# Changing an antibody Fv against an Acinetobacter DUF1456 protein

A methionine on a helix of the target, a DUF1456 family protein from Acinetobacter, lay where the heavy and light chains of the starting antibody Fv met. Around it, leucines and isoleucines were mixed with acidic residues and asparagines.

Target sequence: MVKRRYYKPVTAETYRNLFDLDINGMRILEHLAATFCKSIYVRGGLEADRESCFRAGQNDVVQFILKQINRANDPNYKEQVND

Starting design: VH: QVQLVQSGAEVKKPGSSVKVSCKASGYDFTYYALHWVRQAPGQGLEWIGYIYPGYGEIEYNQKFKDKATITADESTNTAYMELSSLRSEDTAVYYCARITITNSYWGQGTLVTVSS VL: DIQMTQSPSTLSASVGDRVTITCSASSSNGFYHWYQQKPGKAPKLLIYTHTNLASGVPARFSGSGSGTEFTLTISSLQPDDFATYYCHQLRGFITTFGQGTKVEVK

The predicted pose of the binder on its target:
């Protein structure tokens, strides 16, 4: 089946369809989580504090994806257009 | 809304078989893995296997590979699990569940009692 | 094959207690969840993907941990919280449950 291509805004359902309903998307997200969602706090002064902030940023990207998936699975979800 | 409605309780003799049904509604049946999980009296949850109708995939926990047969009928949005050569140890509540990364929906459970 | 081991198997507690349940996994891959189950009911999801509170779950529940070690904490136990708790791993579509932790009245 051939579908016409057109640009659609990204929604929470776009994330769910890619990462929760597709086995390859799920495996990619598992890998991203394993890679970037390690312990955030690093001991050792100023340089460790910067590393902790950097790790928090890495974790936040994965958490954002998970929150979009959860939003799409939530019966009270309201569609949000991101352009 | 997602609902999973299972068939009623069964009382069976050892050596017989049973087929439990799980009728799904409120979502596209072909796009989600549907799992079977059992719980013997006073015991924990044991995963039996899943079926993913859209990929045509079925996988079993090795423990249940020769005990359970999971199938689906996409025309009725119904999954089935057949248990063969029943023994008293197979007495349990059997659940179907749609399990995703962020939520799950569970059937009400089907009690299968195997008694002499 | 993944093994999930919970500790303790049974926990006696009083209303108001801080309750901690630990889960160890044989592998660090996958998504880790926590479930609550009461007698005669299907399991209810509490925590998804290690630390995220499921919809409608009270804030006294929290999840923590990374790698192969995960913790469920109830900050102040309520009467409704006497139940059995399971850790759970989802890896692809394969799933594994821990043996469970029963939280009982002291």
């Amino acid at each position: 089946m051939v579908k016409r291509r057109y640009y659609k805004p990204v929604t929470a359902e776009t994330y769910r369809n890619l990462f929760d309903l597709d086995i390859n998307g799920m495996r990619i997200l598992e890998h991203l989580a394993a890679t970037f969602c390690k312990s955030i706090y690093v001991r050792g002064g100023l340089e460790a504090d910067r590393e902790s902030c950097f790790r928090a940023g890495q974790n936040d990207v994965v958490q954002f994806i998970l929150k979009q998936i959860n939003r799409a699975n939530d019966p009270n979800y309201k569609e949000q257009v991101n352009d | 809304q997602v609902q999973l409605v299972q068939s009623g309780a069964e009382v069976k003799k050892p050596g017989s078989s049973v087929k439990v049904s799980c009728k799904a509604s409120g979502y596209d049946f072909t796009y989600y893995a549907l799992h079977w999980v059992r719980q013997a009296p006073g015991q924990g949850l044991e995963w039996i296997g899943y079926i993913y109708p859209g990929y045509g995939e079925i996988e079993y926990n090795q423990k249940f590979k020769d005990k359970a047969t999971i199938t689906a009928d996409e025309s009725t949005n119904t999954a089935y699990m057949e248990l063969s050569s029943l023994r008293s140890e197979d007495t349990a509540v059997y659940y179907c569940a749609r399990i995703t990364i962020t939520n799950s929906y569970w059937g009400q459970g089907t009690l299968v009692t195997v008694s002499s | 094959d993944i093994q999930m081991t919970q500790s303790p198997s049974t926990l006696s507690a009083s209303v108001g207690d801080r309750v901690t349940i630990t889960c160890s996994a044989s592998s660090s891959n996958g998504f880790y969840h926590w479930y609550q189950q009461k007698p005669g009911k299907a399991p209810k999801l509490l925590i998804y993907t290690h630390t995220n509170l499921a919809s409608g779950v009270p804030a006294r529940f929290s999840g923590s941990g990374s790698g192969t070690e995960f913790t469920l904490t109830i900050s102040s136990l309520q009467p409704d919280d006497f139940a059995t708790y399971y850790c759970h791993q989802l890896r692809g579509f394969i799933t594994t449950f821990g043996q469970g932790t029963k939280v009982e009245v002291k």

Binder residues carry the prefix H: or L: for the heavy or light chain, and target residues have none. Numbering runs sequentially along each chain and follows no antibody scheme. Every structure and outcome here was a computer prediction, and none was measured in a laboratory.

At the start, H:Ile101 and L:Phe93 shared the methionine, Met26. H:Tyr32 and H:Tyr52 reached Leu21, while H:Thr102, H:Asn103 and L:Tyr48 met the helix carrying Asn70 and Asn73.

## L:Gly92Ala

L:Gly92Ala, in CDR-L3, was predicted to strengthen binding. Glycine had offered only a backbone hydrogen bond to Glu30. Alanine kept that bond and also rested against Ile23 and Arg27, while L:Leu90 gained contact with Met26 and L:Arg91 with Glu30. The added methyl group may have filled a small gap and steadied the loop. The change was carried forward.

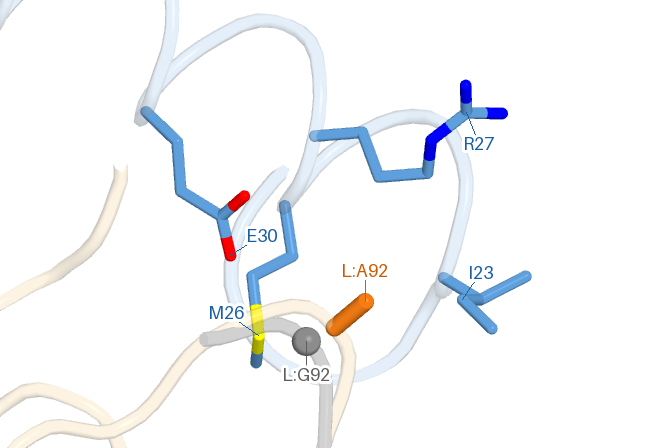
L:Gly92Ala, with the old residue in gray, the new side chain in orange, and target residues Ile23, Met26, Arg27 and Glu30 in blue. Here and below, any dashes link polar atoms that lie close in one sampled model; the description keeps to bonds found in a majority of the models.

## H:Ile101Pro and L:Phe31Ile

With H:Ile101Pro in CDR-H3 and L:Phe31Ile in CDR-L1, predicted affinity decreased sharply from the best design so far. H:Ile101 had lain against Asp20 and Met26, its backbone hydrogen-bonded to Asp20, and L:Phe31 had covered Leu29 and Glu30. The variant could not be placed reliably on the target. Proline lacks a backbone NH and may have broken the Asp20 bond, but losing the aromatic ring could also have mattered.

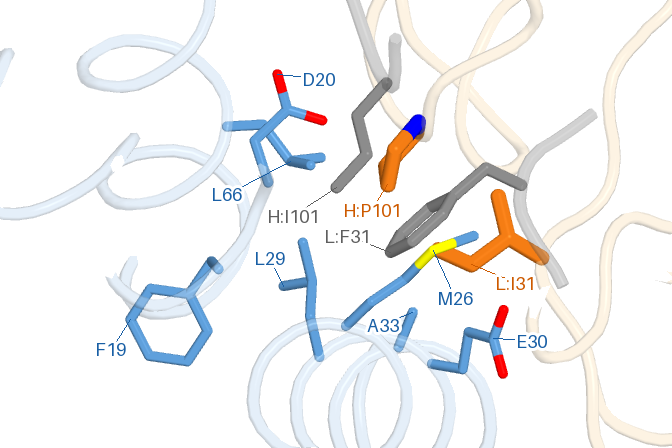
H:Ile101Pro and L:Phe31Ile, with target residues including Asp20, Met26, Leu29 and Glu30.

## H:Asn103Asp

The CDR-H3 variant H:Asn103Asp underperformed in silico. Asparagine had hydrogen-bonded to the backbone of Asn73, whereas aspartate only grazed Asn73 and Asp74. H:Arg98 picked up a bond to that backbone and H:Val2 reached Pro75, but H:Thr100 lost its packing against Asp20. Trading a hydrogen-bond donor for a negative charge near Asp74 was plausibly a cost, at least in this setting.

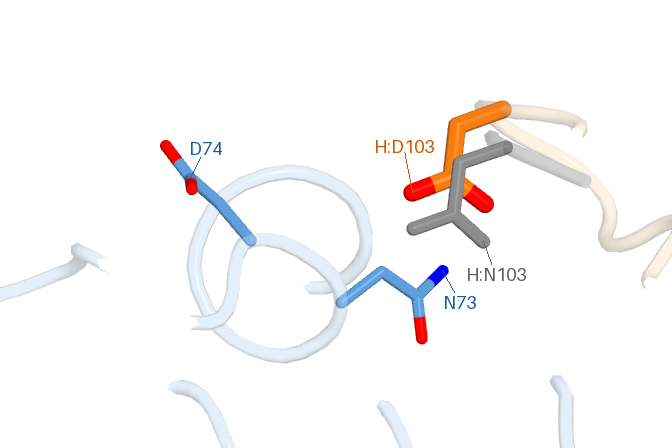
H:Asn103Asp beside target residues Asn73 and Asp74.

## H:Tyr31Pro and L:Leu90Phe

Combining H:Tyr31Pro in CDR-H1 with L:Leu90Phe in CDR-L3 was expected to give a weaker binder. Proline sat more closely against Leu21 than tyrosine had, and phenylalanine kept leucine's contact with Met26. New hydrogen bonds to Asn73 appeared, but packing was lost between H:Thr100 and Asp20 and between L:Ala92 and Arg27. Either a stiffer loop or a bulkier ring might have shifted the fit.

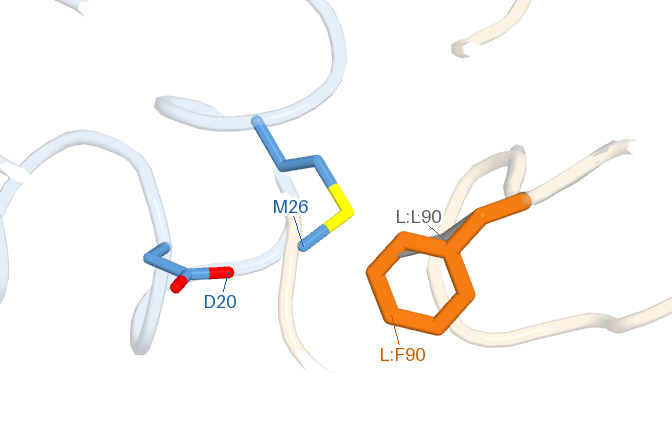
L:Leu90Phe with target residues Asp20 and Met26.

## L:Phe93Asp

L:Phe93Asp, in CDR-L3, was predicted to weaken binding greatly. The ring had lain across Asp22, Ile23 and Met26, while aspartate found no lasting contact. Ile23 left L:Ala92 for H:Tyr52 and H:Glu57, and H:Tyr52 lost its hold on Leu21. A carboxylate probably suited this patch poorly, since it offered little nonpolar surface and brought negative charge toward Asp20 and Asp22.

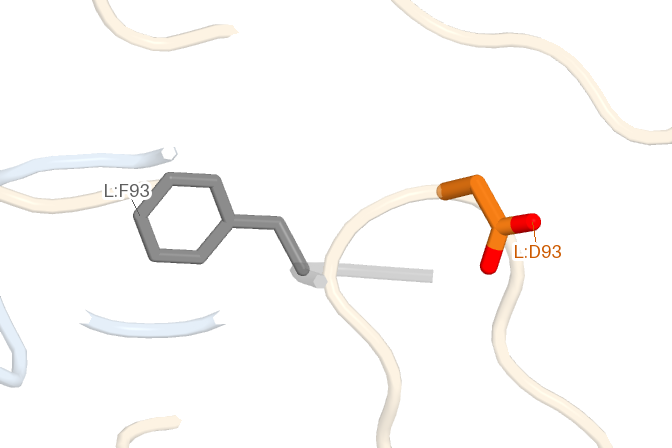
L:Phe93Asp, with the old binder laid onto the new pose and no target residue near enough to draw.

## L:Asn29Val

Predicted affinity decreased with L:Asn29Val in CDR-L1. This position lay at the rim, where asparagine brushed Ala34 and valine brushed Glu30. Elsewhere, H:Thr100 lost its packing against Asp20. Such faint local contacts explained little, although a side chain branched at its beta carbon may have altered the loop's shape.

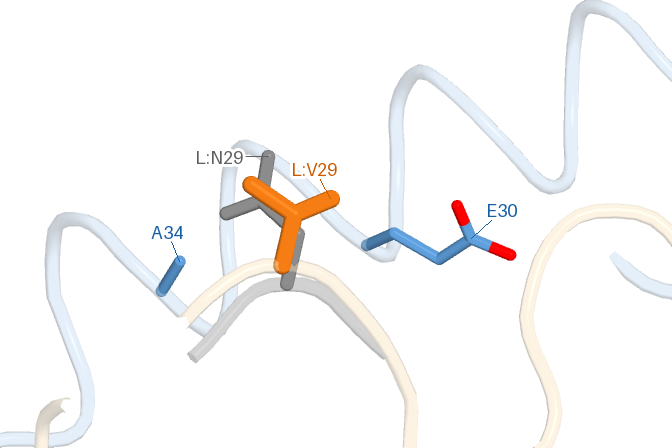
L:Asn29Val near target residues Glu30 and Ala34.

## L:Asn29Thr

L:Asn29Thr, at the same position, also underperformed the best design so far in silico. Threonine likewise exchanged a glancing contact with Ala34 for one with Glu30, and nothing else in the contacts accounted for the result. Because threonine is polar but shaped like valine, the two variants suggested a problem with branching, or with losing asparagine itself, more than with polarity.

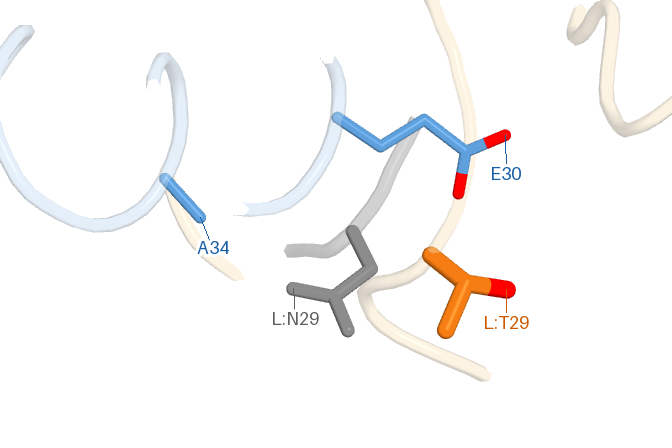
L:Asn29Thr near target residues Glu30 and Ala34.

## L:Phe93Trp

The L:Phe93Trp variant was expected to be a weaker binder. Tryptophan kept Ile23 and Met26, traded Asp22 for Leu21, and hydrogen-bonded to the backbone of Asp20. However, L:Ala92 lost Arg27, and the packing of H:Thr100 moved from Asp20 to Asn73. The larger ring may have gained its contacts by displacing its neighbors, so an extra hydrogen bond was no guarantee of improvement.

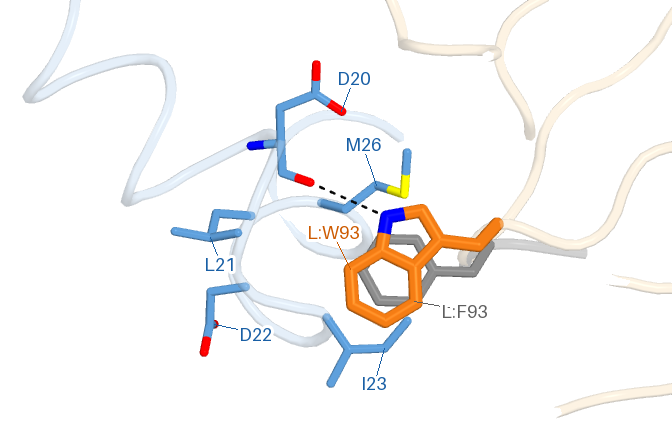
L:Phe93Trp among target residues Asp20, Leu21, Asp22, Ile23 and Met26.

## H:Tyr105Leu and L:Leu90Ala

Together, H:Tyr105Leu in CDR-H3 and L:Leu90Ala were predicted to weaken binding severely. The tyrosine had only skimmed Asn73 and Pro75, while L:Leu90 had rested against Met26. No dependable arrangement of the complex emerged. Shrinking these residues might have left a gap beside Met26 or removed support from the loops, but their effects could not be separated.

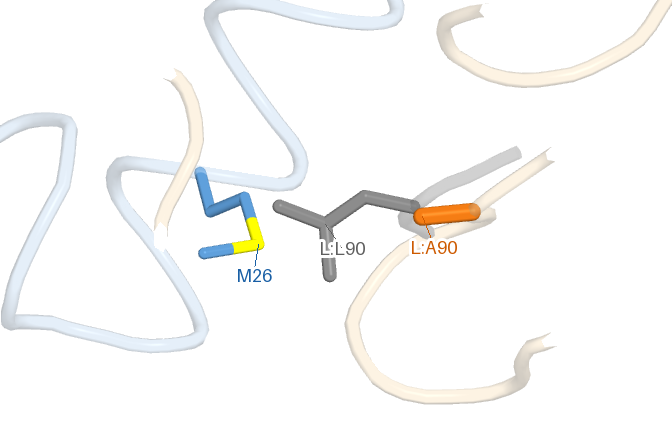
L:Leu90Ala beside target residue Met26.

## H:Tyr31Leu and L:Tyr48His

Pairing H:Tyr31Leu with the framework change L:Tyr48His decreased predicted affinity. H:Leu31 stayed at the fringe of Leu21, like the tyrosine before it. L:Tyr48 had both leaned on Asn70 and hydrogen-bonded to it, whereas the shorter histidine hardly reached it. L:Phe31 gained Ala33 and Leu66, but L:Leu90 lost Met26. The looser contact with Asn70 was a plausible cause, though neither change was tested alone.

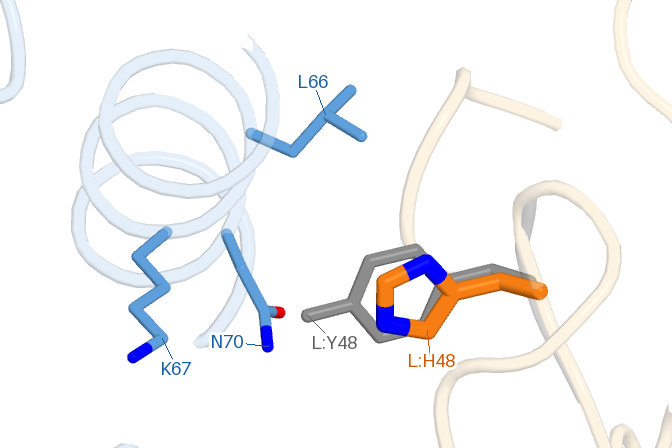
L:Tyr48His with target residues Leu66, Lys67 and Asn70.

## H:Ala33Arg and H:Asn103Asp

A variant joining H:Ala33Arg in CDR-H1 with H:Asn103Asp outperformed the best design so far in silico. Alanine had made no consistent contact, but arginine hydrogen-bonded to the backbone of Leu21, as H:Tyr52 lost its own bond there. H:Asp103 again gave up the bond to Asn73. H:Tyr32 gained packing with Arg16 and a bond to Asn73, while L:Tyr48 loosened from Asn70.

Since H:Asn103Asp alone had underperformed on the same background, the gain pointed to the arginine, at least alongside that aspartate. Its reach and positive charge probably suited the acidic stretch around Leu21. Both changes were carried forward.

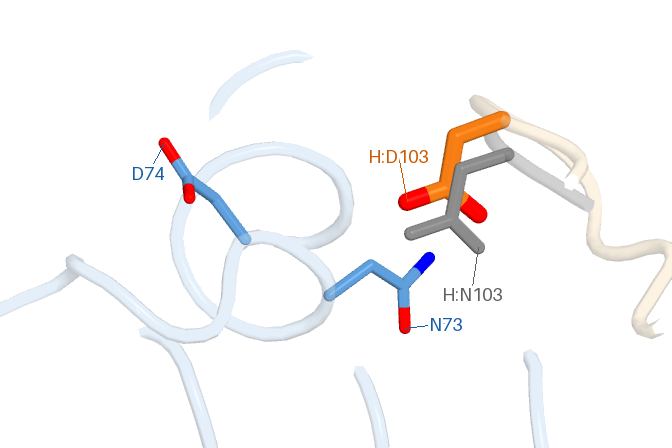
H:Asn103Asp with target residues Asn73 and Asp74.

## H:Thr100Gly and L:Phe93Asp

H:Thr100Gly in CDR-H3, made with L:Phe93Asp, was predicted to weaken binding. By now H:Thr100 had been hydrogen-bonded to Asn73, and L:Phe93 had spanned Asp20 through Ile23 as well as Met26. Glycine merely grazed Asp20, and L:Asp93 again held no stable contact. H:Asp103 also came close to the like charge of Asp20. The result fitted a need for the ring, but left the glycine's share unresolved.

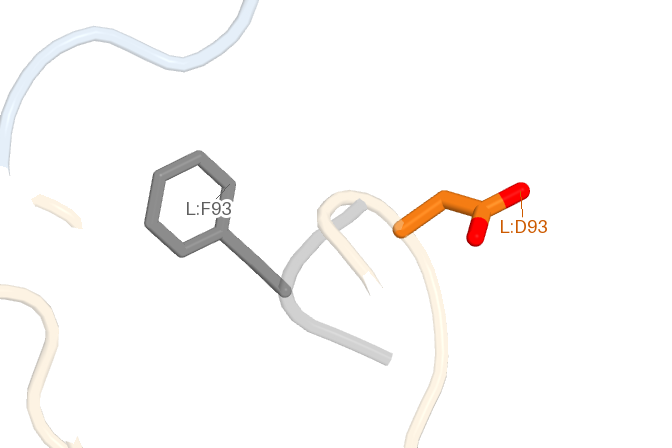
L:Phe93Asp, with the old binder superimposed on the new pose and no target residue within drawing range.

## H:Ile101Asp and L:Tyr48Trp

The variant with H:Ile101Asp and L:Tyr48Trp was expected to be a far weaker binder. H:Ile101 had still engaged Asp20 and Met26, whereas L:Tyr48 had been only lightly touching Asn70. The new complex was too uncertain for contacts to be read. Aspartate may have repelled Asp20 and left Met26 uncovered, although crowding by tryptophan could not be excluded.

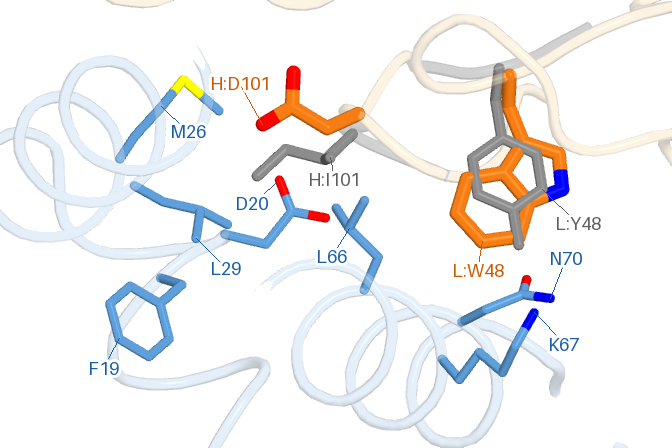
H:Ile101Asp and L:Tyr48Trp laid onto the earlier design's pose, with target residues including Asp20, Met26, Leu66 and Asn70.

## H:Tyr55Gln and L:His50Ala

Predicted affinity increased with H:Tyr55Gln in CDR-H2 and L:His50Ala in CDR-L2. H:Tyr55 had bonded to Asp22 in the starting design, but by this stage neither position touched the target consistently, before or after the change. The contacts therefore did not explain the gain. Both changes were kept.

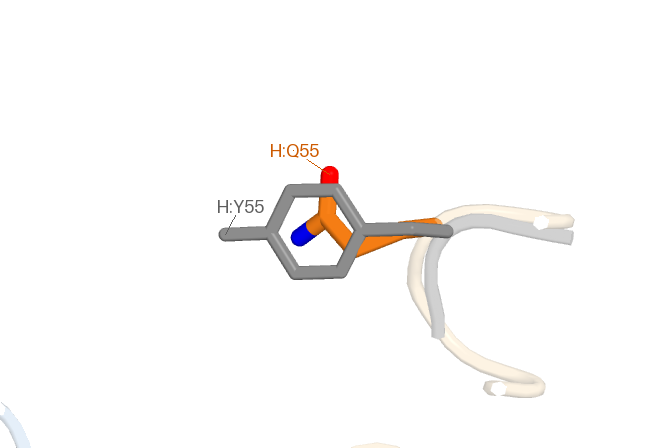
H:Tyr55Gln, with no target residue close enough to draw.

## L:Leu90Phe and L:Arg91Ser

The adjacent CDR-L3 changes L:Leu90Phe and L:Arg91Ser underperformed by a wide margin in silico. Phenylalanine preserved the Met26 contact, but where arginine had rested against Glu30, serine only brushed Glu30 and Met26. L:Phe93 also lost Asp20, Leu21 and Asp22. Added bulk, the loss of a positive charge near Glu30, or both may have unsettled the loop.

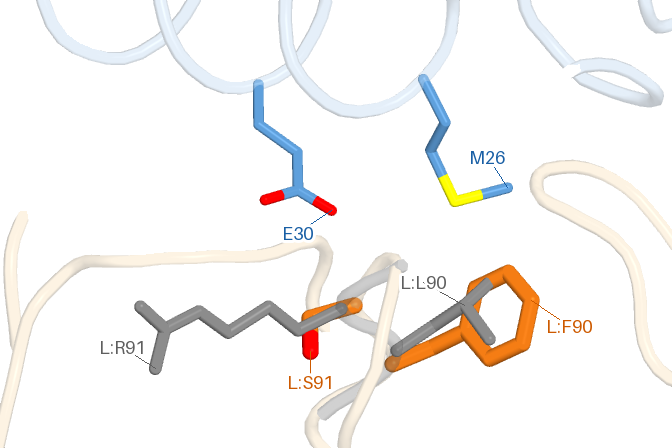
L:Leu90Phe and L:Arg91Ser with target residues Met26 and Glu30.

## The final design and what the target favored

The best design overall carried H:Ala33Arg, H:Tyr55Gln, H:Asn103Asp, L:His50Ala and L:Gly92Ala. It was expected to be a far stronger binder than the start, and its interface was predicted with moderate confidence.

Final design: VH: QVQLVQSGAEVKKPGSSVKVSCKASGYDFTYYRLHWVRQAPGQGLEWIGYIYPGQGEIEYNQKFKDKATITADESTNTAYMELSSLRSEDTAVYYCARITITDSYWGQGTLVTVSS VL: DIQMTQSPSTLSASVGDRVTITCSASSSNGFYHWYQQKPGKAPKLLIYTATNLASGVPARFSGSGSGTEFTLTISSLQPDDFATYYCHQLRAFITTFGQGTKVEVK

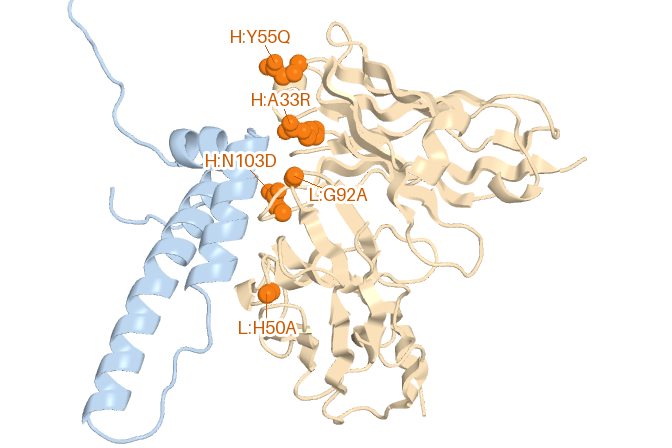
The whole final complex, with the target in pale blue, the binder in pale orange, and side chains that differ from the start as orange spheres.

The predictions favored closely fitted nonpolar side chains around Met26 and Ile23: H:Ile101, L:Leu90, L:Ala92 and L:Phe93. The evidence was clearest at L:92, where alanine outperformed glycine, and at L:93, where phenylalanine outperformed both aspartate and tryptophan. Support for the isoleucine and leucine came only from paired changes.

Around that center, they favored polar partners for the target's backbone and side chains. H:Arg33 reached the backbone of Leu21, and binder backbone groups bonded to Asp20 and Glu30, with L:Phe31 and L:Arg91 also against Glu30. H:Tyr32, H:Arg98, H:Thr100 and H:Thr102 bonded to Asn73, and L:Tyr48 lay against Asn70.

The predictions disfavored variants that put aspartate into the nonpolar center, proline at H:101, a larger or smaller residue at L:90, or valine or threonine at L:29. Overall, they favored keeping the fit around Met26 intact, with a small nonpolar addition beside Ile23 and a long, positively charged hydrogen-bond donor near Leu21.